Student: A phenylalanine lies next to a proline on the helical face of this target, the Nitrosopumilus output domain-containing protein from Thermococcus. How does a nanobody fit around it?
The target sequence is: MSDPRVGSAMVTATAKEILRRLGRPFEATITAYLNSKYDKGIEIIEEDPRKFYSALKELFGEFAAKIFIYNLVAELHLPVKSTEIEDLLQILEEYIGG
The starting nanobody is: QVQLQESGGGLVQAGGSLRLSCAASGRTLSDYAMGWFRQAPGTEREFVAAIIWSSGSAYYADSVKGRFTISIDKAKNTVYLQMNSLKPEDTAVYYCAALFSDERGFLIAYWGQGTQVTVSS

A model of the two together, with the target as the first chain:
Amino acid sequence: MSDPRVGSAMVTATAKEILRRLGRPFEATITAYLNSKYDKGIEIIEEDPRKFYSALKELFGEFAAKIFIYNLVAELHLPVKSTEIEDLLQILEEYIGG
Amino acid sequence: QVQLQESGGGLVQAGGSLRLSCAASGRTLSDYAMGWFRQAPGTEREFVAAIIWSSGSAYYADSVKGRFTISIDKAKNTVYLQMNSLKPEDTAVYYCAALFSDERGFLIAYWGQGTQVTVSS
């Protein structure tokens, strides 16, 4: 039912908003990491949420990475049936159309 | 609970070099990303470089790639920024930051006090 281009843009916008609330050093650091590893910015989350999660985990640890993904799913108002990271990532992937 | 102390700033002519140090105390840094940021008057604090403490993998802003090198000395609990080929545009207060997740998963930035770097033309 979702339009992939609308859904994916909303995922990126929401992720950027969460990062901005955490503070500039977090947004800047993950952007530099993603650029170095994948030649991409935050928008990699629209293509591959799992790469984005892995970046968060490597930089900031698993707890912070899981909480970030949970908050992202919640702020997108997506149905959260589980707090398991695999379920949350699957919800994001379905929303994006992938 | 992490205290960061920067040093090594000063006045240098364009084309010169400086090495900044950031000594950390209070906590083990094994799960931290460490970084350098800078702020010129009237601007927002800007990303310069980051390093993942555990792996030593480093990342840079485009404006400093090839000129600046971030590194760590785990025995001294210290992060360095080697700044070569300095330009007047590099003039700023340089801040060390530790980017850390607490036990509850909250992301916290600890900042040093800053060290002034001035590059004369």

Tutor: All the structures and binding effects here are computed, and none is measured. Numbering runs straight along each chain, with no antibody scheme. That phenylalanine is the target's Phe26, and the nanobody's CDR3 loop meets it with Leu99, Leu107 and Ala109. The framework joins in: Phe37 and Trp111 lie against the target's Pro25, Phe47 covers its Ala28 and Ala32, and Glu44 forms a salt bridge with its Arg24.

Student: Each swap I ask about is in the nanobody, and each mutant is compared with the parent sequence, the best design so far. What does serine in place of Leu99 do?

Tutor: Computed binding goes down sharply. Leucine nestles among the target's Pro25, Phe26, Thr29 and Phe60, whereas the serine mutant has no reliable placement on the target. A small polar side chain probably leaves this largely nonpolar hollow unfilled. Leu99 stays.

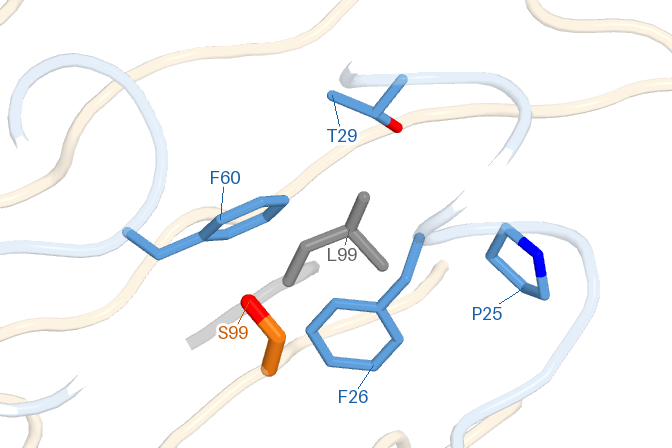
Serine in place of Leu99 near the target's Pro25, Phe26, Thr29 and Phe60, with the old side chain gray, the new one orange and target residues blue. Each close-up shows one of several predicted models, with close polar atoms joined by dashes; only those that persist from model to model count as bonds in the text.

Student: What about threonine in place of Ala33, in CDR1?

Tutor: The modelled interaction gets much stronger. Alanine only grazes the target's Thr29 and Leu59, while threonine makes a hydrogen bond to the backbone of Leu59. It seems to supply a hydroxyl at the right reach with little added bulk. This mutant becomes the parent sequence.

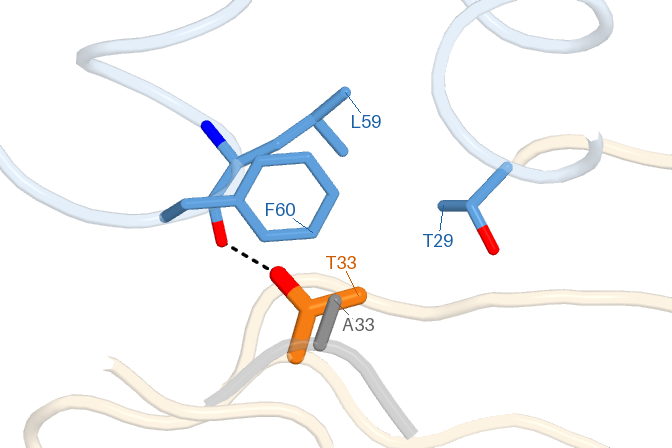
Threonine in place of Ala33, with the target's Thr29, Leu59 and Phe60.

Student: And histidine in place of Leu99?

Tutor: That is predicted to impair binding severely. Histidine still lies against the target's Pro25, Phe26 and Phe60, and even forms a hydrogen bond with Thr29. Burying a polar ring presumably costs more than that bond repays. Together with serine, it suggests that this hollow prefers a nonpolar occupant.

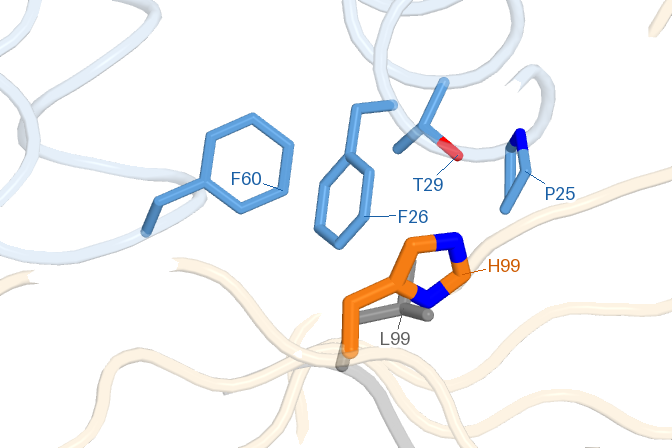
Histidine in place of Leu99, amid the target's Pro25, Phe26, Thr29 and Phe60.

Student: Suppose we combine serine in place of Thr33 with two CDR3 swaps, glutamine in place of Arg104 and serine in place of Gly105.

Tutor: Computed binding goes down. Ser33 keeps the hydrogen bond to the target's Leu59 backbone, but positions 104 and 105 lose their light contact around its Phe63 and Ile67. The nanobody's Phe106 now reaches the target's Leu22, Ala64 and Ile67, while its Phe47 leaves Thr29. The loop may have shifted, but no single swap can be blamed, and none is kept.

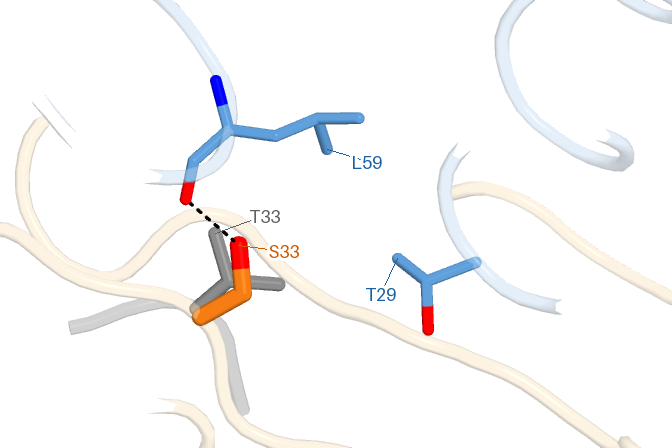
Serine in place of Thr33, with the target's Thr29 and Leu59.

Student: How about valine in place of Leu99, threonine in place of Ser101 and leucine in place of Gly105, all in CDR3?

Tutor: The modelled interaction gets far weaker, and no dependable arrangement of the complex emerges. In the parent sequence, Ser101 and Gly105 just skim the target near Ala64. Valine may be too short for the hollow that Leu99 fills, or the larger neighbours may distort the loop. These possibilities cannot be separated.

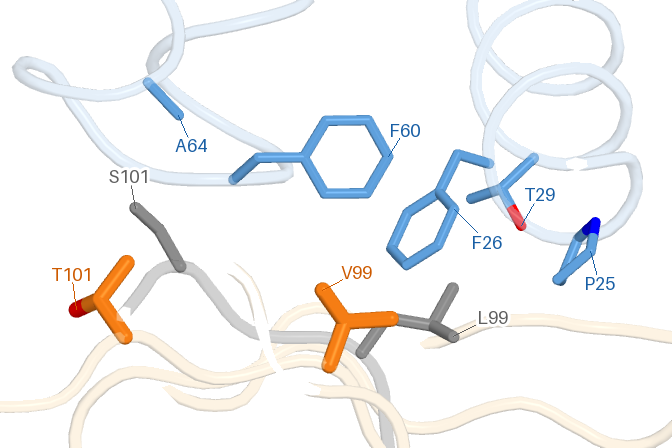
Valine in place of Leu99 and threonine in place of Ser101, laid onto the earlier design's pose, with the target's Pro25, Phe26, Thr29, Phe60 and Ala64.

Student: What happens with glycine in place of Leu107?

Tutor: Computed binding stays about level. Leucine rests against the target's Leu22, Phe26, Phe60 and Ala64, whereas glycine merely brushes Leu22 and Phe26. The nanobody's Ala109 also loses Phe26. The contacts do not explain why so much packing can go at so little predicted cost. Without a gain, the parent sequence keeps Leu107.

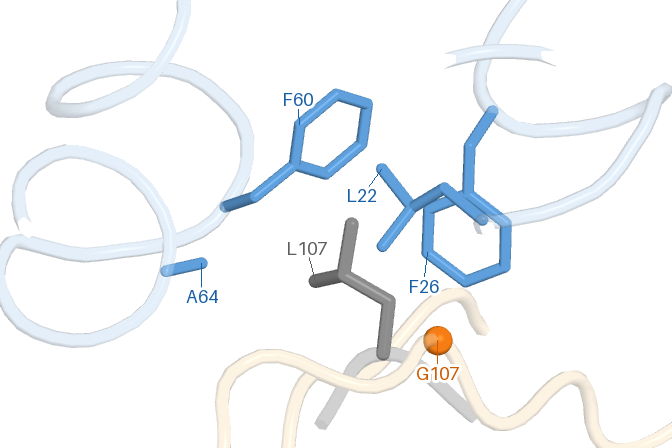
Glycine in place of Leu107, with the target's Leu22, Phe26, Phe60 and Ala64.

Student: And methionine in place of Ala109?

Tutor: This swap is predicted to impair binding. Alanine touches the target's Phe26, and methionine extends to Pro25 as well. The nanobody's Ser101 gains a hydrogen bond to the target's Phe60 backbone, but Leu99 loses Pro25. The longer side chain may be crowding a space that is already well filled.

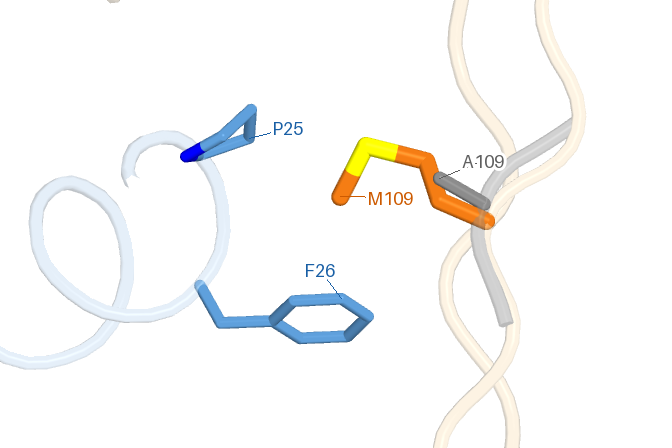
Methionine in place of Ala109, beside the target's Pro25 and Phe26.

Student: Over in CDR2, what does arginine in place of Ser54 do?

Tutor: The modelled interaction is essentially unchanged. Neither side chain makes lasting contact with the target, so the added charge apparently has no partner. Ser54 remains.

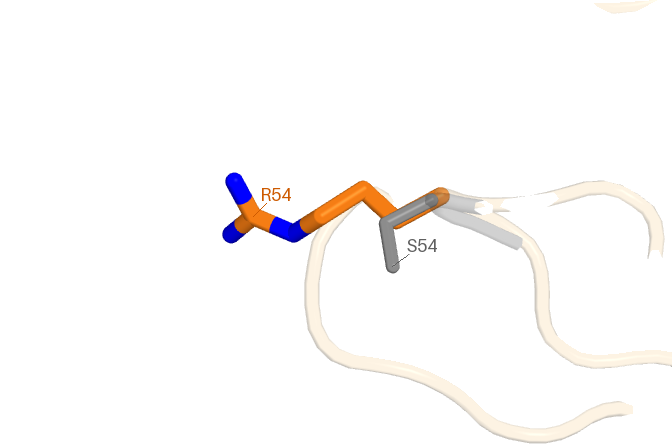
Arginine in place of Ser54, with no target residue close enough to draw.

Student: And lysine in place of Ser55, next door?

Tutor: It is predicted to leave binding much as it is. Serine hardly reaches the target's Glu58, while lysine lies along it and forms a salt bridge. At an interface's edge, such a pair may only repay the cost of shedding water and restraining a flexible side chain. The swap is not carried forward.

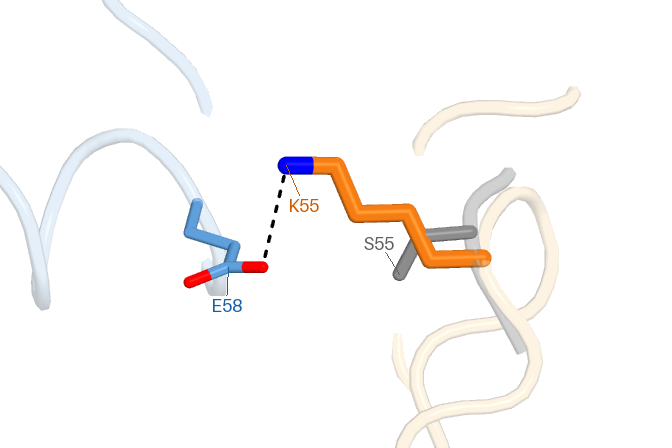
Lysine in place of Ser55, with the target's Glu58.

Student: What about glycine in place of Arg104?

Tutor: Computed binding hardly moves. Arginine lightly touches the target's Phe63 and Ile67, and glycine retains only a faint contact with Ile67. The long charged side chain seems to contribute little here, and the parent sequence stands.

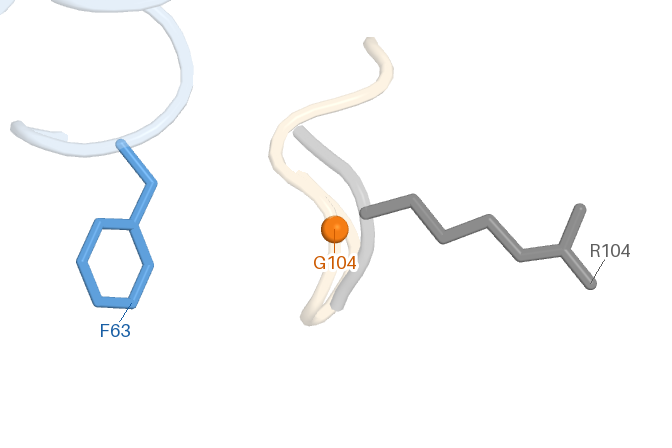
Glycine in place of Arg104, near the target's Phe63.

Student: How does valine in place of Leu107 fare?

Tutor: The modelled interaction gets weaker. Valine holds on to the target's Leu22 and Phe26 but misses Phe60 and Ala64. The nanobody's Ser101 gains its bond to the Phe60 backbone, and its Tyr59 loses the target's Ala32. Lost packing alone cannot be the reason, since glycine gives up more and is tolerated. Perhaps valine's branching close to the backbone sits awkwardly in this loop.

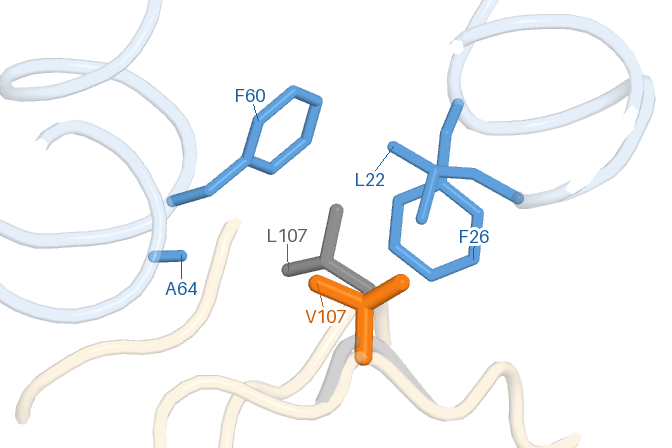
Valine in place of Leu107, with the target's Leu22, Phe26, Phe60 and Ala64.

Student: In CDR1, what does phenylalanine in place of Tyr32 change?

Tutor: Computed binding holds roughly steady. The swap removes a hydroxyl from a ring that has no persistent contact with the target before or after, so there is probably little to gain or lose. The nanobody keeps its tyrosine.

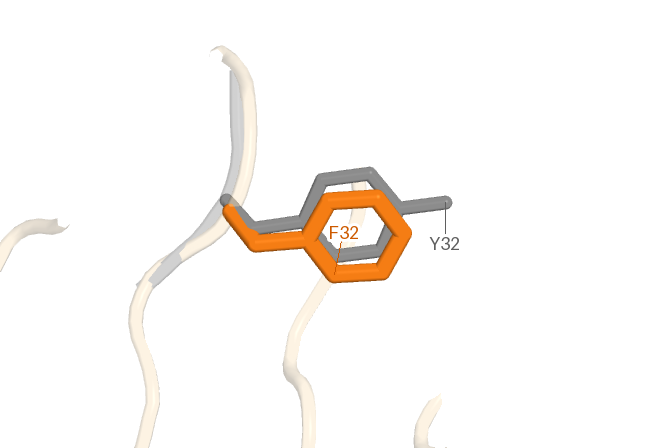
Phenylalanine in place of the nanobody's Tyr32, with no target residue near enough to show.

Student: Take leucine in place of Ala50 and lysine in place of Ile52, both in CDR2, along with tryptophan in place of Ser101.

Tutor: Together they are predicted to impair binding greatly, and the mutant finds no convincing position on the target. In the parent sequence, Ala50 just reaches the target's Thr29, Ile52 lies against Glu58 and Leu59, and Ser101 skims Phe60 and Ala64. Added bulk at the small positions, or a charge replacing a nonpolar contact, could be responsible. None is isolated, and all are dropped.

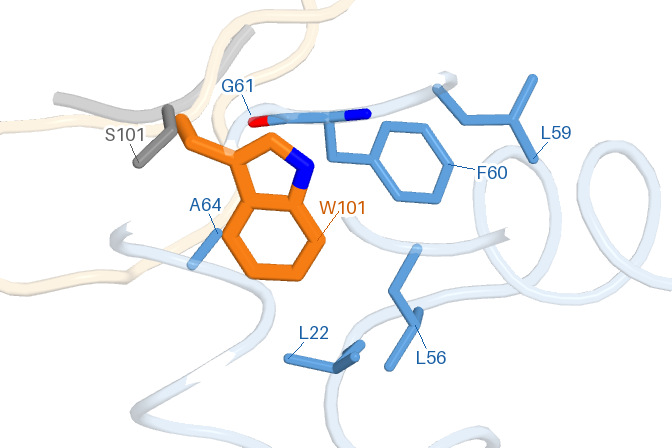
Tryptophan in place of Ser101, laid onto the earlier design's pose, with the target's Leu22, Leu56, Leu59, Phe60, Gly61 and Ala64.

Student: What about valine in place of Ala109?

Tutor: Computed binding goes down. Valine meets the target's Leu22 instead of Phe26. Elsewhere, the nanobody's Leu99 loses the target's Thr29, and its Tyr59 loses Ala32. Methionine also disturbs Leu99, so extra bulk here probably nudges the nanobody out of its seat. Alanine stays.

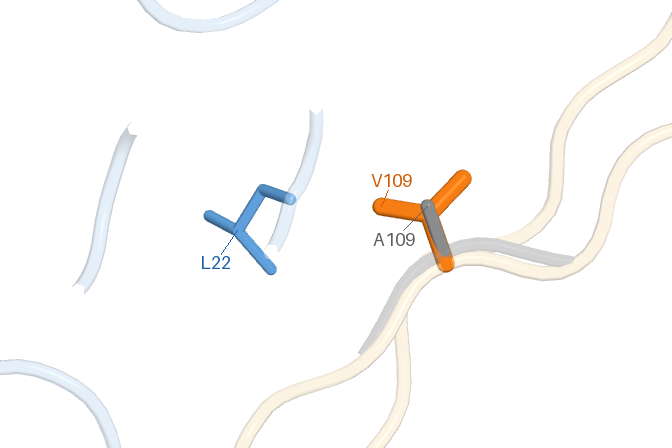
Valine in place of Ala109, with the old binder laid onto the new pose, near the target's Leu22.

Student: And leucine in place of Thr33?

Tutor: The modelled interaction gets much weaker, with no trustworthy bound arrangement. Leucine cannot make threonine's hydrogen bond to the target's Leu59 backbone. Alanine lacks that hydroxyl too, yet still allows a complex in the model, so leucine is probably also too large.

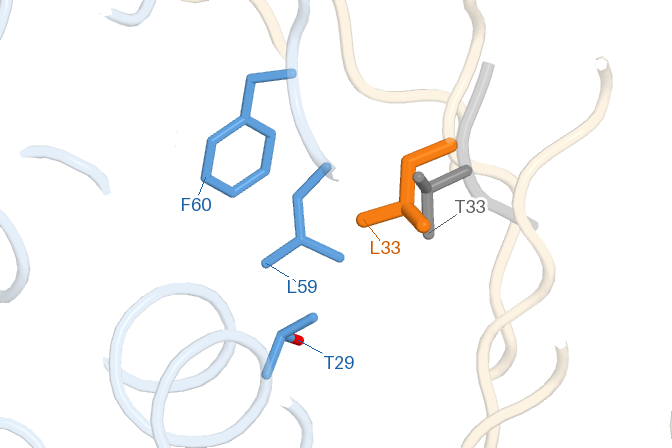
Leucine in place of Thr33, with the target's Thr29, Leu59 and Phe60.

Student: What does alanine in place of Tyr59, in CDR2, do?

Tutor: It is predicted to improve binding. Tyrosine lies against the target's Ala32, Tyr33 and Ser36, and alanine keeps Ala32 and Tyr33. The nanobody's Ile52 and Ser57 now meet that target tyrosine too, and the backbone of its Ala58 forms a hydrogen bond with Ser36. Removing the ring may let CDR2 settle closer, although Leu99 loses the target's Pro25 and Leu107 loses Ala64. This mutant is the new parent sequence.

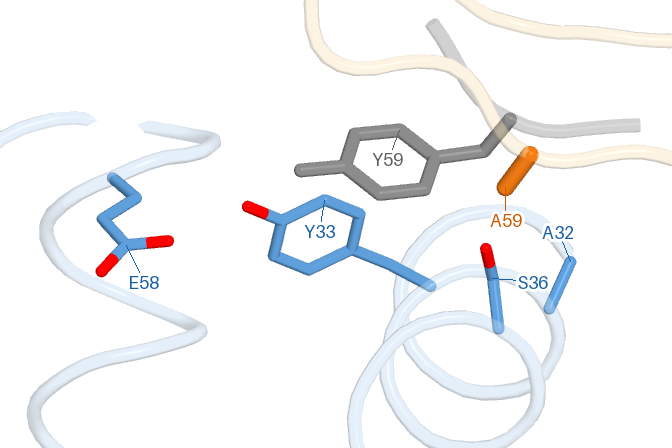
Alanine in place of the nanobody's Tyr59, with the target's Ala32, Tyr33, Ser36 and Glu58.

Student: In CDR3, what about threonine in place of Phe100, arginine in place of Phe106 and tyrosine in place of Ile108?

Tutor: Computed binding goes up, and all three swaps are kept. Positions 100 and 106 make no stable contact with the target before or after, and position 108 only grazes Phe26 either way. These contacts do not explain the gain. The loop may hold its shape better, but no one swap can take the credit.

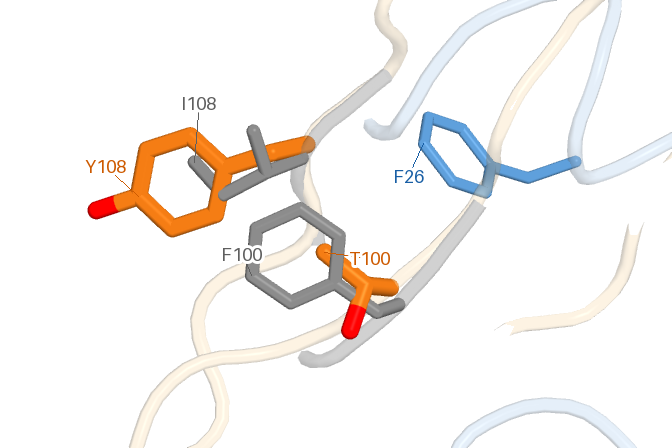
Tyrosine in place of Ile108 and threonine in place of Phe100, with the target's Phe26.

Student: Which design comes out best overall?

Tutor: That last mutant, which differs from the start by Thr33, Ala59, Thr100, Arg106 and Tyr108. Its modelled interaction is far stronger than the starting design's, and its interface is predicted with confidence.
Its sequence is: QVQLQESGGGLVQAGGSLRLSCAASGRTLSDYTMGWFRQAPGTEREFVAAIIWSSGSAAYADSVKGRFTISIDKAKNTVYLQMNSLKPEDTAVYYCAALTSDERGRLYAYWGQGTQVTVSS

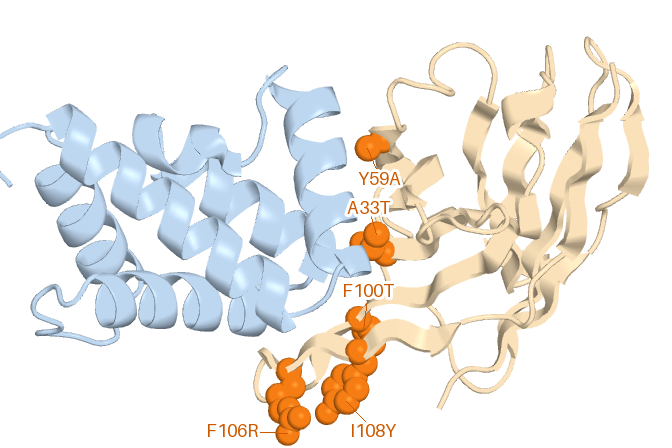
The whole final complex, with the target pale blue, the nanobody pale orange and the side chains that differ from the start as orange spheres.

Student: So what does this target want from a binder?

Tutor: The predictions favor nonpolar cover for the target's Phe26 and Phe60, above all from leucine at nanobody position 99. Leu107 adds to that cover, though glycine is tolerated, and position 109 does best as alanine. At position 33 they favor a compact side chain with a hydroxyl, threonine, bonding to the target's Leu59 backbone. A small residue at nanobody position 59 lets Ile52 and Ser57 gather around the target's Tyr33.

The final model also has Ser101 bonding to the target's Phe60 backbone and retains the framework contacts: Phe37 and Trp111 on Pro25, Phe47 across Ala28, Thr29 and Ala32, and Glu44 paired with Arg24. Added positive charge at nanobody position 54 or 55 brings no predicted benefit. The predictions argue against polar side chains at 99, bulk at 33 or 109, and valine at 107.